# Side-chain requirements for an antibody against a Cyanovirin-N domain

A protein surface that mixes charged loops with aromatic and aliphatic side chains poses a problem of solvation. A binder gains by covering the nonpolar groups, but it must compensate any polar group that it strips of water. The site considered here, on a Cyanovirin-N domain-containing protein from the Colletotrichum destructivum species complex, is such a surface.

The target sequence, which may represent one domain of the protein, is: MKFFALTPLLLSIGGAAANARYCLCAADGNGEDQATRRVCNRYIEGVLKMNDGGSVHLGKTSDGLDHDLCVGDTDDAFIWEDFGRQCQEIGKVASLNCWRDDD

The starting binder is an antibody Fv with these heavy-chain and light-chain variable domains: VH: EVQLVESGGGLIQPGGSLRLSCAASGLTVSSNFMHWVRQAPGKGLEWVSVLQSPSLIYYADSVKGRFTISRNNSKNTLYLQMNSLRAEDTAIYYCARQKRFYLDSWGQGTLVTVSS VL: DIQMTQSPSSVSASVGDRVTITCRASQGINKNLAWYQQKPGKAPQLLIYAASNLQSGVPPRFSGSGSGTDFTLTITSLQPEDFASYYCQQPGSWGRFTFGGGTKVEIK

The predicted pose of the binder on its target:
């Protein structure tokens, strides 16, 4: 059974949760690499479902901070709120940072 | 090509309310972390609020309970509802887009003056 | 809460001078610091990110350095268009950003 419904509906409403290709867990303005890795591994292992149905891998930021970064295939890979909730529950980290490839 | 245009500033008495708007083009407000930053005349920059998503909203302590950040996605517009205004809220208010950890796009600002 | 202490609050300088501005964080922030330039009557513009990376279009006379708690912005040969205010910023906890108090660079 293919399940389009939530992600296409969210995109088509225009008021839906924001999506991103890149996400990390953050605290005190810094990346929290262990939390990011833990959350990202749940997507990699298939415990959490990618919003775009695509692949996911662990990478690094390219801005000289060299933080662990969870990377999807498209700007629709992650729902920000879902990633942020995982940072809080699994990583015990209260904030996130997510962004799109086209920015 | 990114443009952020603030409006809705003006002169208001203490205790009054104003709603600021930030109309965006070249970016989608709902796909970006959006901030308000203010600057009192002759003073430095003071962060006010961020809207990351409808459930991920943060405020400076000085405005908590009085200011509400929101957006209208169909109009691609960010808002700041300011209630119970005080003289110390007098400032130019900027909207800004966060990229990664920094504010890479800013509007021109709109002046709010709170005085009798 | 991380506080940013920026100094000096102002500096008078001539065209061609070297200007150094410092910013100190109350706690370690790695290299997670930005510098903004604000010309009179204009909005701020991002100048340097991640302590030392120049934003696109920024002249090479600007440089940033530092890690941890102590950060420096240097202008190696001041030009007329560099008379402006400069702010450091870090992306604090819970989505809140913190700015330094600013440094006004004025013509001598």

Residues are numbered sequentially along each chain, not by an antibody convention. All structures and binding effects described here are computed, and none has been measured. Each step applies one or more swaps to the baseline, the best design up to that point.

(1) The combined heavy-chain S55→G + light-chain S93→Y change seems to hurt predicted binding. It removes a hydroxyl from CDR-H2 and puts a large aromatic ring into CDR-L3. Neither the starting design nor the variant is placed reliably on the target, so contacts cannot explain the loss, and the effects of the two swaps cannot be separated.

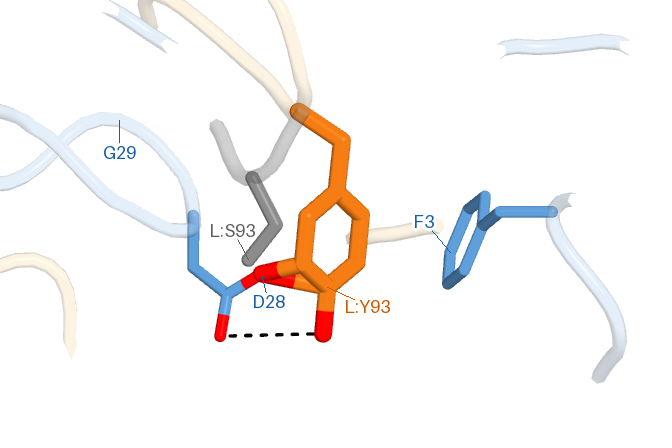
Light-chain S93→Y is shown with target F3, D28 and G29, with the old side chain in gray, the new one in orange and the target residues in blue. Each close-up shows one of several predicted models, with close polar atoms joined by dashes; some don't hold up in repeat predictions, and the text doesn't count them.

(2) Given heavy-chain R100→Y, binding is expected to be diminished. The swap replaces a flexible, positively charged side chain in CDR-H3 with a neutral ring. The charge may matter on a target rich in acidic residues, but without a dependable pose for either design this remains an inference.

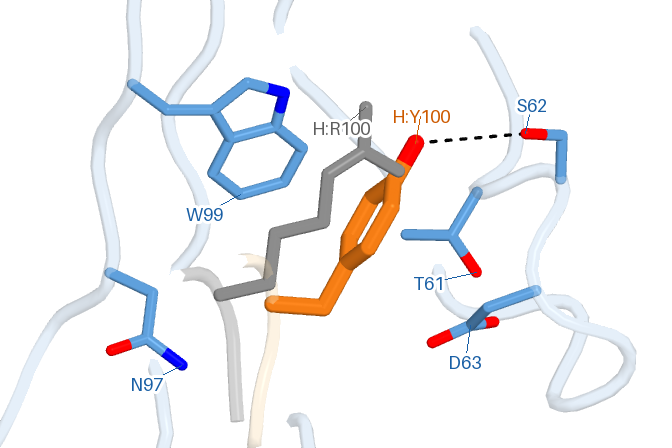
Heavy-chain R100→Y is shown with target T61, S62, D63, N97 and W99.

(3) Against the target, the heavy-chain F101→L variant is predicted to perform worse than the baseline. Leucine keeps this CDR-H3 position hydrophobic while giving up the flat aromatic face. Size or shape may therefore count here, although the pose is still too uncertain to identify a partner.

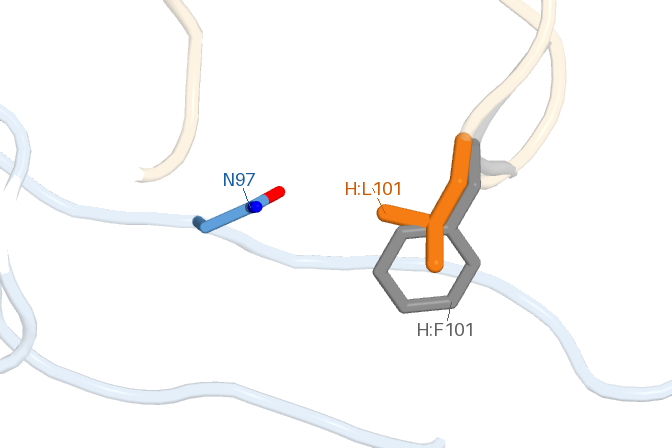
Heavy-chain F101→L is shown with target N97, with the old binder laid onto the new pose.

(4) The heavy-chain L56→K change appears to weaken modelled binding. A branched hydrocarbon in CDR-H2 gives way to a longer, charged side chain that is costlier to bury. The interface is unresolved in both designs, so no particular contact accounts for the result.

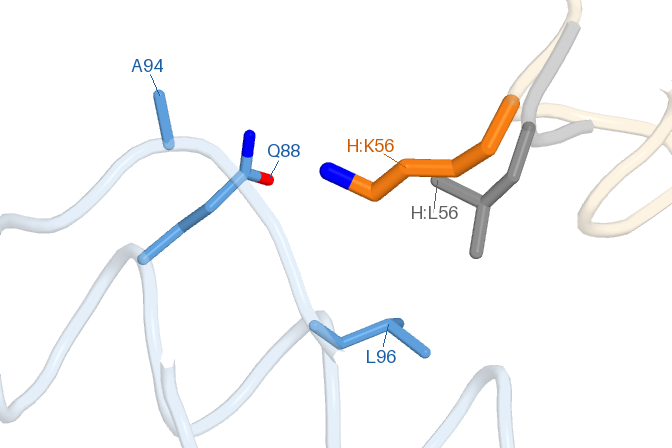
Heavy-chain L56→K is shown with target Q88, A94 and L96.

(5) Given heavy-chain F33→G, the prediction is for poorer binding. Glycine removes the whole side chain and loosens the CDR-H1 backbone. Either effect could be responsible, since neither design has a well-defined orientation on the target. The starting design remains the baseline.

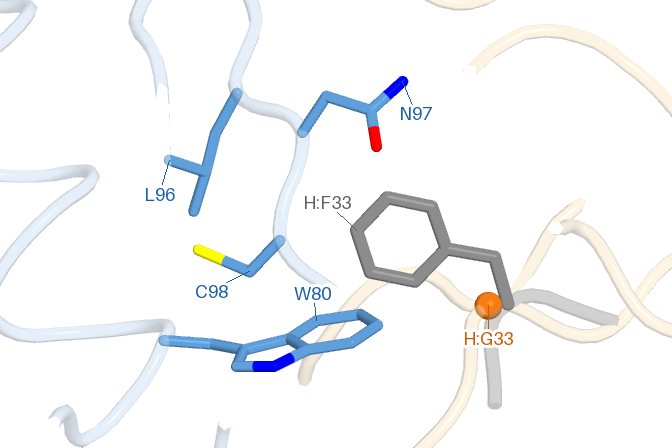
Heavy-chain F33→G is shown with target W80, L96, N97 and C98.

(6) The light-chain N30→G variant is predicted to perform better than the baseline, and the swap is carried forward. The antibody now takes up a credible pose, in which the new CDR-L1 glycine only grazes target N30. So faint a contact hardly explains the gain. Removing the amide may relieve crowding, or glycine may permit a more suitable loop conformation.

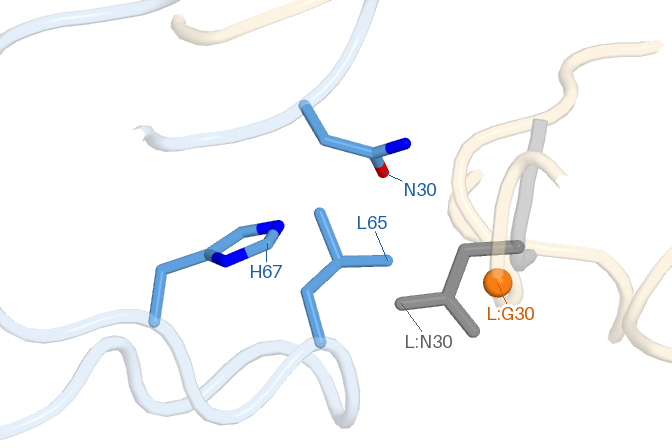
Light-chain N30→G is shown with target N30, L65 and H67.

(7) The heavy-chain F33→V change seems to hurt predicted binding severely. In the baseline, the phenylalanine lies against target W80, in a helix, and the strand residues L96, N97 and C98. With valine, the antibody can no longer be placed reliably. A short, branched side chain probably cannot span this patch as the ring does.

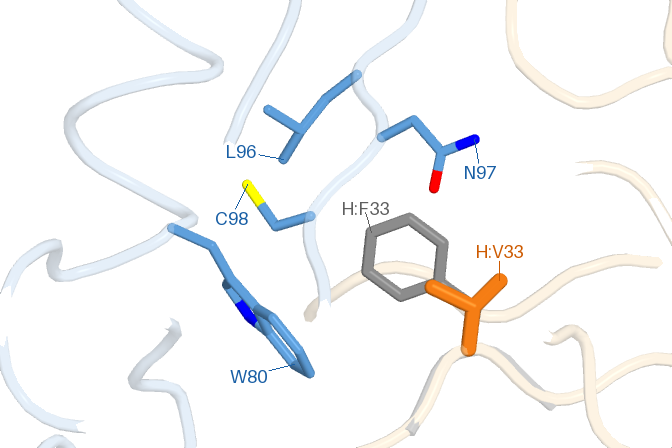
Heavy-chain F33→V is shown with target W80, L96, N97 and C98, with the variant laid onto the earlier design's pose.

(8) Given light-chain N53→L, binding is expected to be reduced. The CDR-L2 asparagine forms a hydrogen bond to the backbone of target D63, whereas the variant has no settled pose. Leucine is similar in size but its side chain cannot hydrogen-bond, which suggests that polarity is what this position contributes.

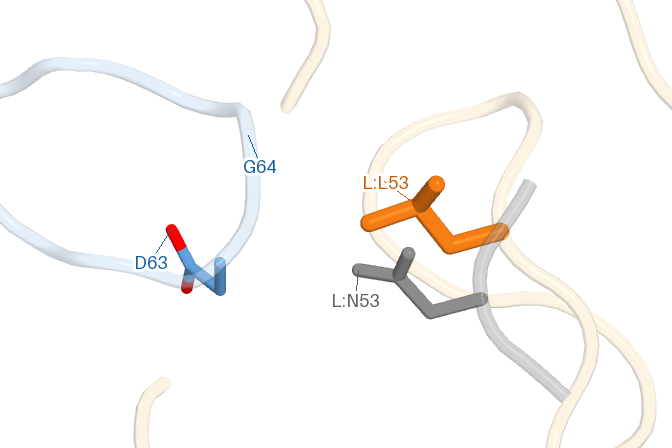
Light-chain N53→L is shown with target D63 and G64.

(9) The light-chain N32→T variant is computed to perform about on par with the baseline, and it is not retained. Asparagine at this CDR-L1 position hydrogen-bonds to the backbone of target G29 and rests against target L65. Threonine keeps the L65 contact and bonds to target H67 instead. One polar interaction apparently compensates for the other.

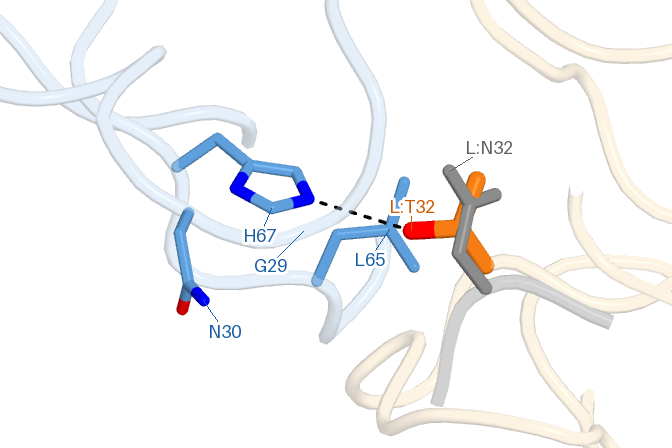
Light-chain N32→T is shown with target G29, N30, L65 and H67.

(10) The light-chain A50→Y change appears to do great harm to modelled binding. The alanine methyl group in CDR-L2 sits directly against target L65, and with tyrosine the pose becomes uncertain. The likely reason is steric, as the target loop seems to approach too closely to leave room for a ring.

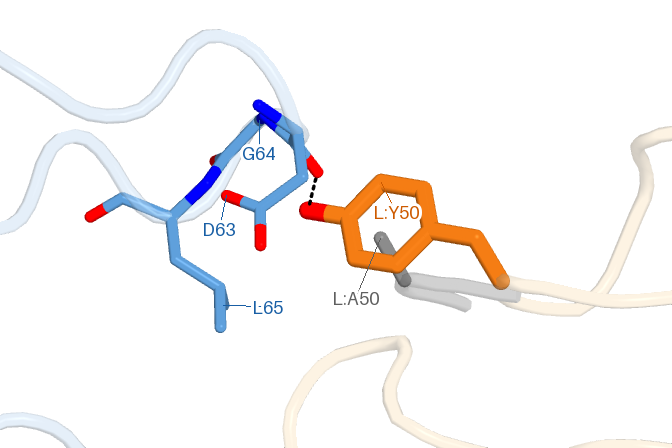
Light-chain A50→Y is shown with target D63, G64 and L65.

(11) Given heavy-chain S31→Y + Y102→N, binding is expected to improve, and both swaps enter the baseline. Position 31, in CDR-H1, lies against target R100 before and after, while position 102, in CDR-H3, makes no persistent target contact in either form. Tyrosine offers the target arginine a broader surface than serine does, but neither swap is tested alone, so neither can be credited. The gain comes despite the loss of a salt bridge between heavy-chain R100 and target D63.

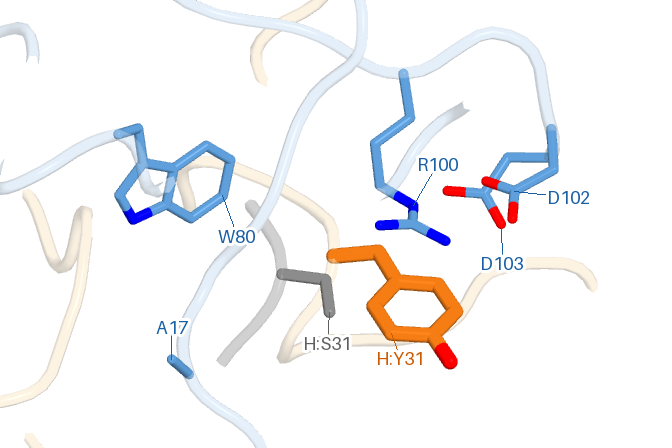
Heavy-chain S31→Y is shown with target A17, W80, R100, D102 and D103.

(12) The light-chain G92→T variant is predicted to perform much like the baseline, which stays unchanged. The CDR-L3 glycine only brushes target D28 and G29, and threonine extends this marginal contact to target S95. Elsewhere, a backbone hydrogen bond between heavy-chain S55 and target E81 disappears. The position seems to tolerate a small side chain without net benefit.

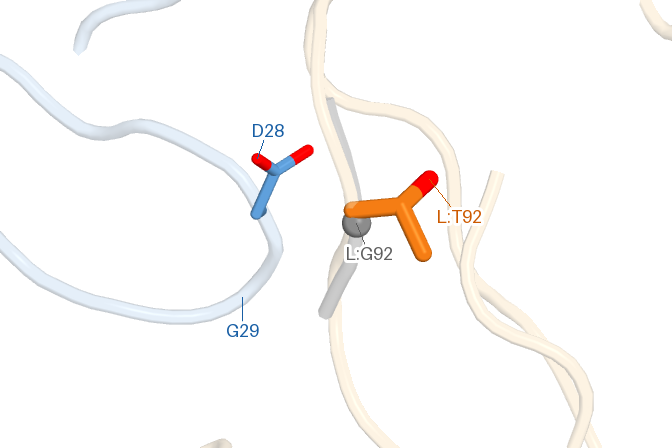
Light-chain G92→T is shown with target D28 and G29.

(13) The heavy-chain Q52→L + Q98→T change seems to weaken predicted binding sharply. In the baseline, Q52 of CDR-H2 lightly touches target W80 and L96, and Q98 of CDR-H3 just reaches target N97. The variant lacks a reliable pose, a result that such slight contacts do not explain. One or both glutamines may help to hold the antibody loops in shape.

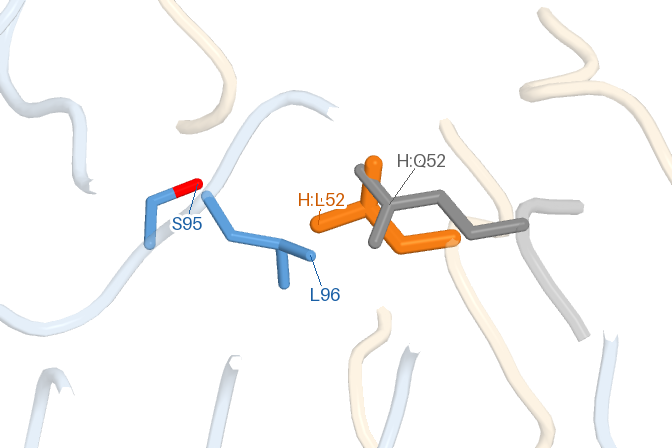
Heavy-chain Q52→L is shown with target S95 and L96.

(14) Given heavy-chain R100→N, binding is expected to be greatly diminished. The arginine makes a backbone hydrogen bond with target N97 and lies against target W99, whereas the asparagine variant cannot be positioned with confidence. Together with the tyrosine of step 2, this suggests a need for a long, flexible cation, a type of side chain well suited to a tryptophan ring.

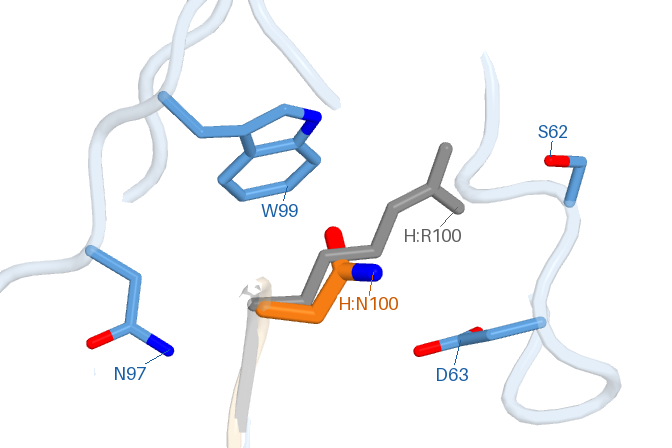
Heavy-chain R100→N is shown with target S62, D63, N97 and W99.

(15) The light-chain A50→L variant is predicted to perform far worse than the baseline. Leucine is chemically a natural partner for target L65, which the alanine contacts, yet the pose again becomes indeterminate. Since aliphatic and aromatic replacements both fare badly, size is the probable constraint.

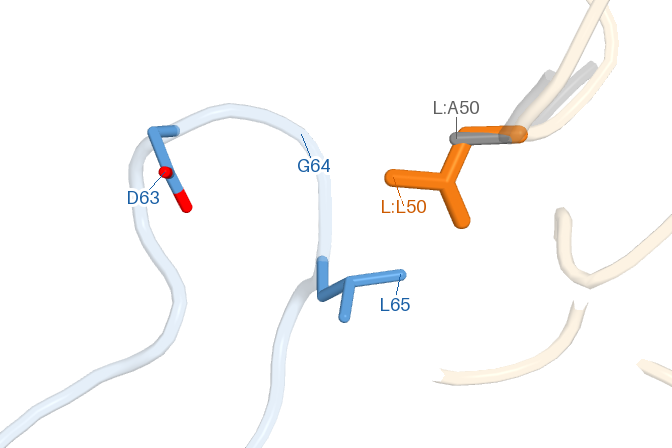
Light-chain A50→L is shown with target D63, G64 and L65.

(16) The heavy-chain R100→K change seems to help predicted binding greatly, and it joins the baseline. Lysine preserves the positive charge, the backbone hydrogen bond with target N97 and the contact with target W99. The differences arise elsewhere, mainly in CDR-H1. Heavy-chain L27 now meets target D103, heavy-chain T28 forms a backbone-to-backbone hydrogen bond with the same residue, and heavy-chain Y31 reaches target D102. Heavy-chain F101 meanwhile loses contact with target L24. The slimmer cation may let the antibody settle so that it engages the target's acidic C-terminal end.

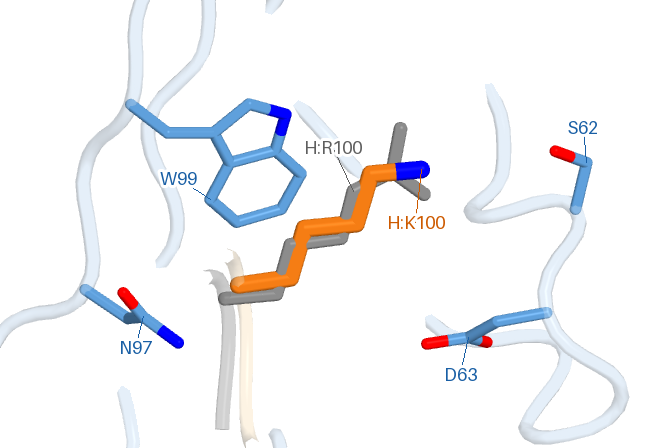
Heavy-chain R100→K is shown with target S62, D63, N97 and W99.

(17) Given heavy-chain F33→V on this newer baseline, binding is expected to be much weaker, and the swap is not retained. Phenylalanine contacts target W80 and C98, while valine reaches only W80. Heavy-chain L56 gains a contact with target L96, but the CDR-H1 interactions with target D102 and D103 acquired in step 16 are lost. The ring therefore seems both to cover its own patch and to position the surrounding loop.

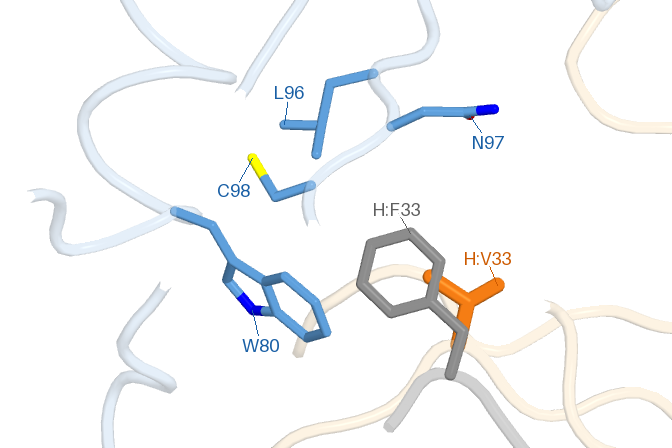
Heavy-chain F33→V is shown with target W80, L96, N97 and C98.

The best design is that of step 16, which carries light-chain N30→G and heavy-chain S31→Y + Y102→N + R100→K. It is predicted to bind far better than the starting design, and its interface is modelled with confidence.

Its sequence is: VH: EVQLVESGGGLIQPGGSLRLSCAASGLTVSYNFMHWVRQAPGKGLEWVSVLQSPSLIYYADSVKGRFTISRNNSKNTLYLQMNSLRAEDTAIYYCARQKKFNLDSWGQGTLVTVSS VL: DIQMTQSPSSVSASVGDRVTITCRASQGIGKNLAWYQQKPGKAPQLLIYAASNLQSGVPPRFSGSGSGTDFTLTITSLQPEDFASYYCQQPGSWGRFTFGGGTKVEIK

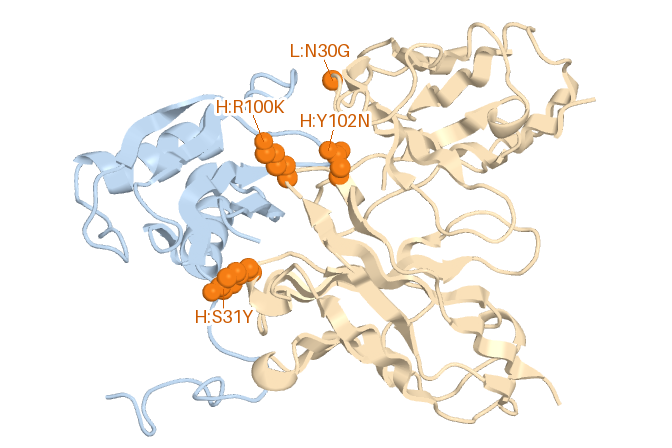
The whole final complex is shown with the target in pale blue, the binder in pale orange and the side chains that differ from the start as orange spheres.

Taken together, the predictions favor a heavy chain that engages the target's tryptophans, with phenylalanine at position 33 against target W80 and C98, and a flexible cation at position 100, preferably lysine, against target N97 and W99. Around them, heavy-chain L27, T28 and Y31 meet the acidic C-terminal end, and heavy-chain R97 forms a salt bridge with target D103. Heavy-chain S53, S55 and L56 gather around target E81, the serines supplying hydrogen bonds, and heavy-chain F101 rests on target L65. Several of these supporting positions are never varied, and the benefit of heavy-chain Y31 is seen only together with N102.

In the light chain, the predictions favor small or polar residues facing the target's loops: glycine at position 30, alanine at 50 against target L65, asparagine or threonine at 32, and a hydrogen-bonding asparagine at 53 beside target D63. They argue against adding bulk at light-chain 50, making light-chain 53 nonpolar, shrinking heavy-chain F33, neutralizing heavy-chain 100, or replacing heavy-chain Q52 and Q98 together. On the less certain evidence of the starting design, they also favor leucine over lysine at heavy-chain 56 and an aromatic ring over leucine at heavy-chain 101.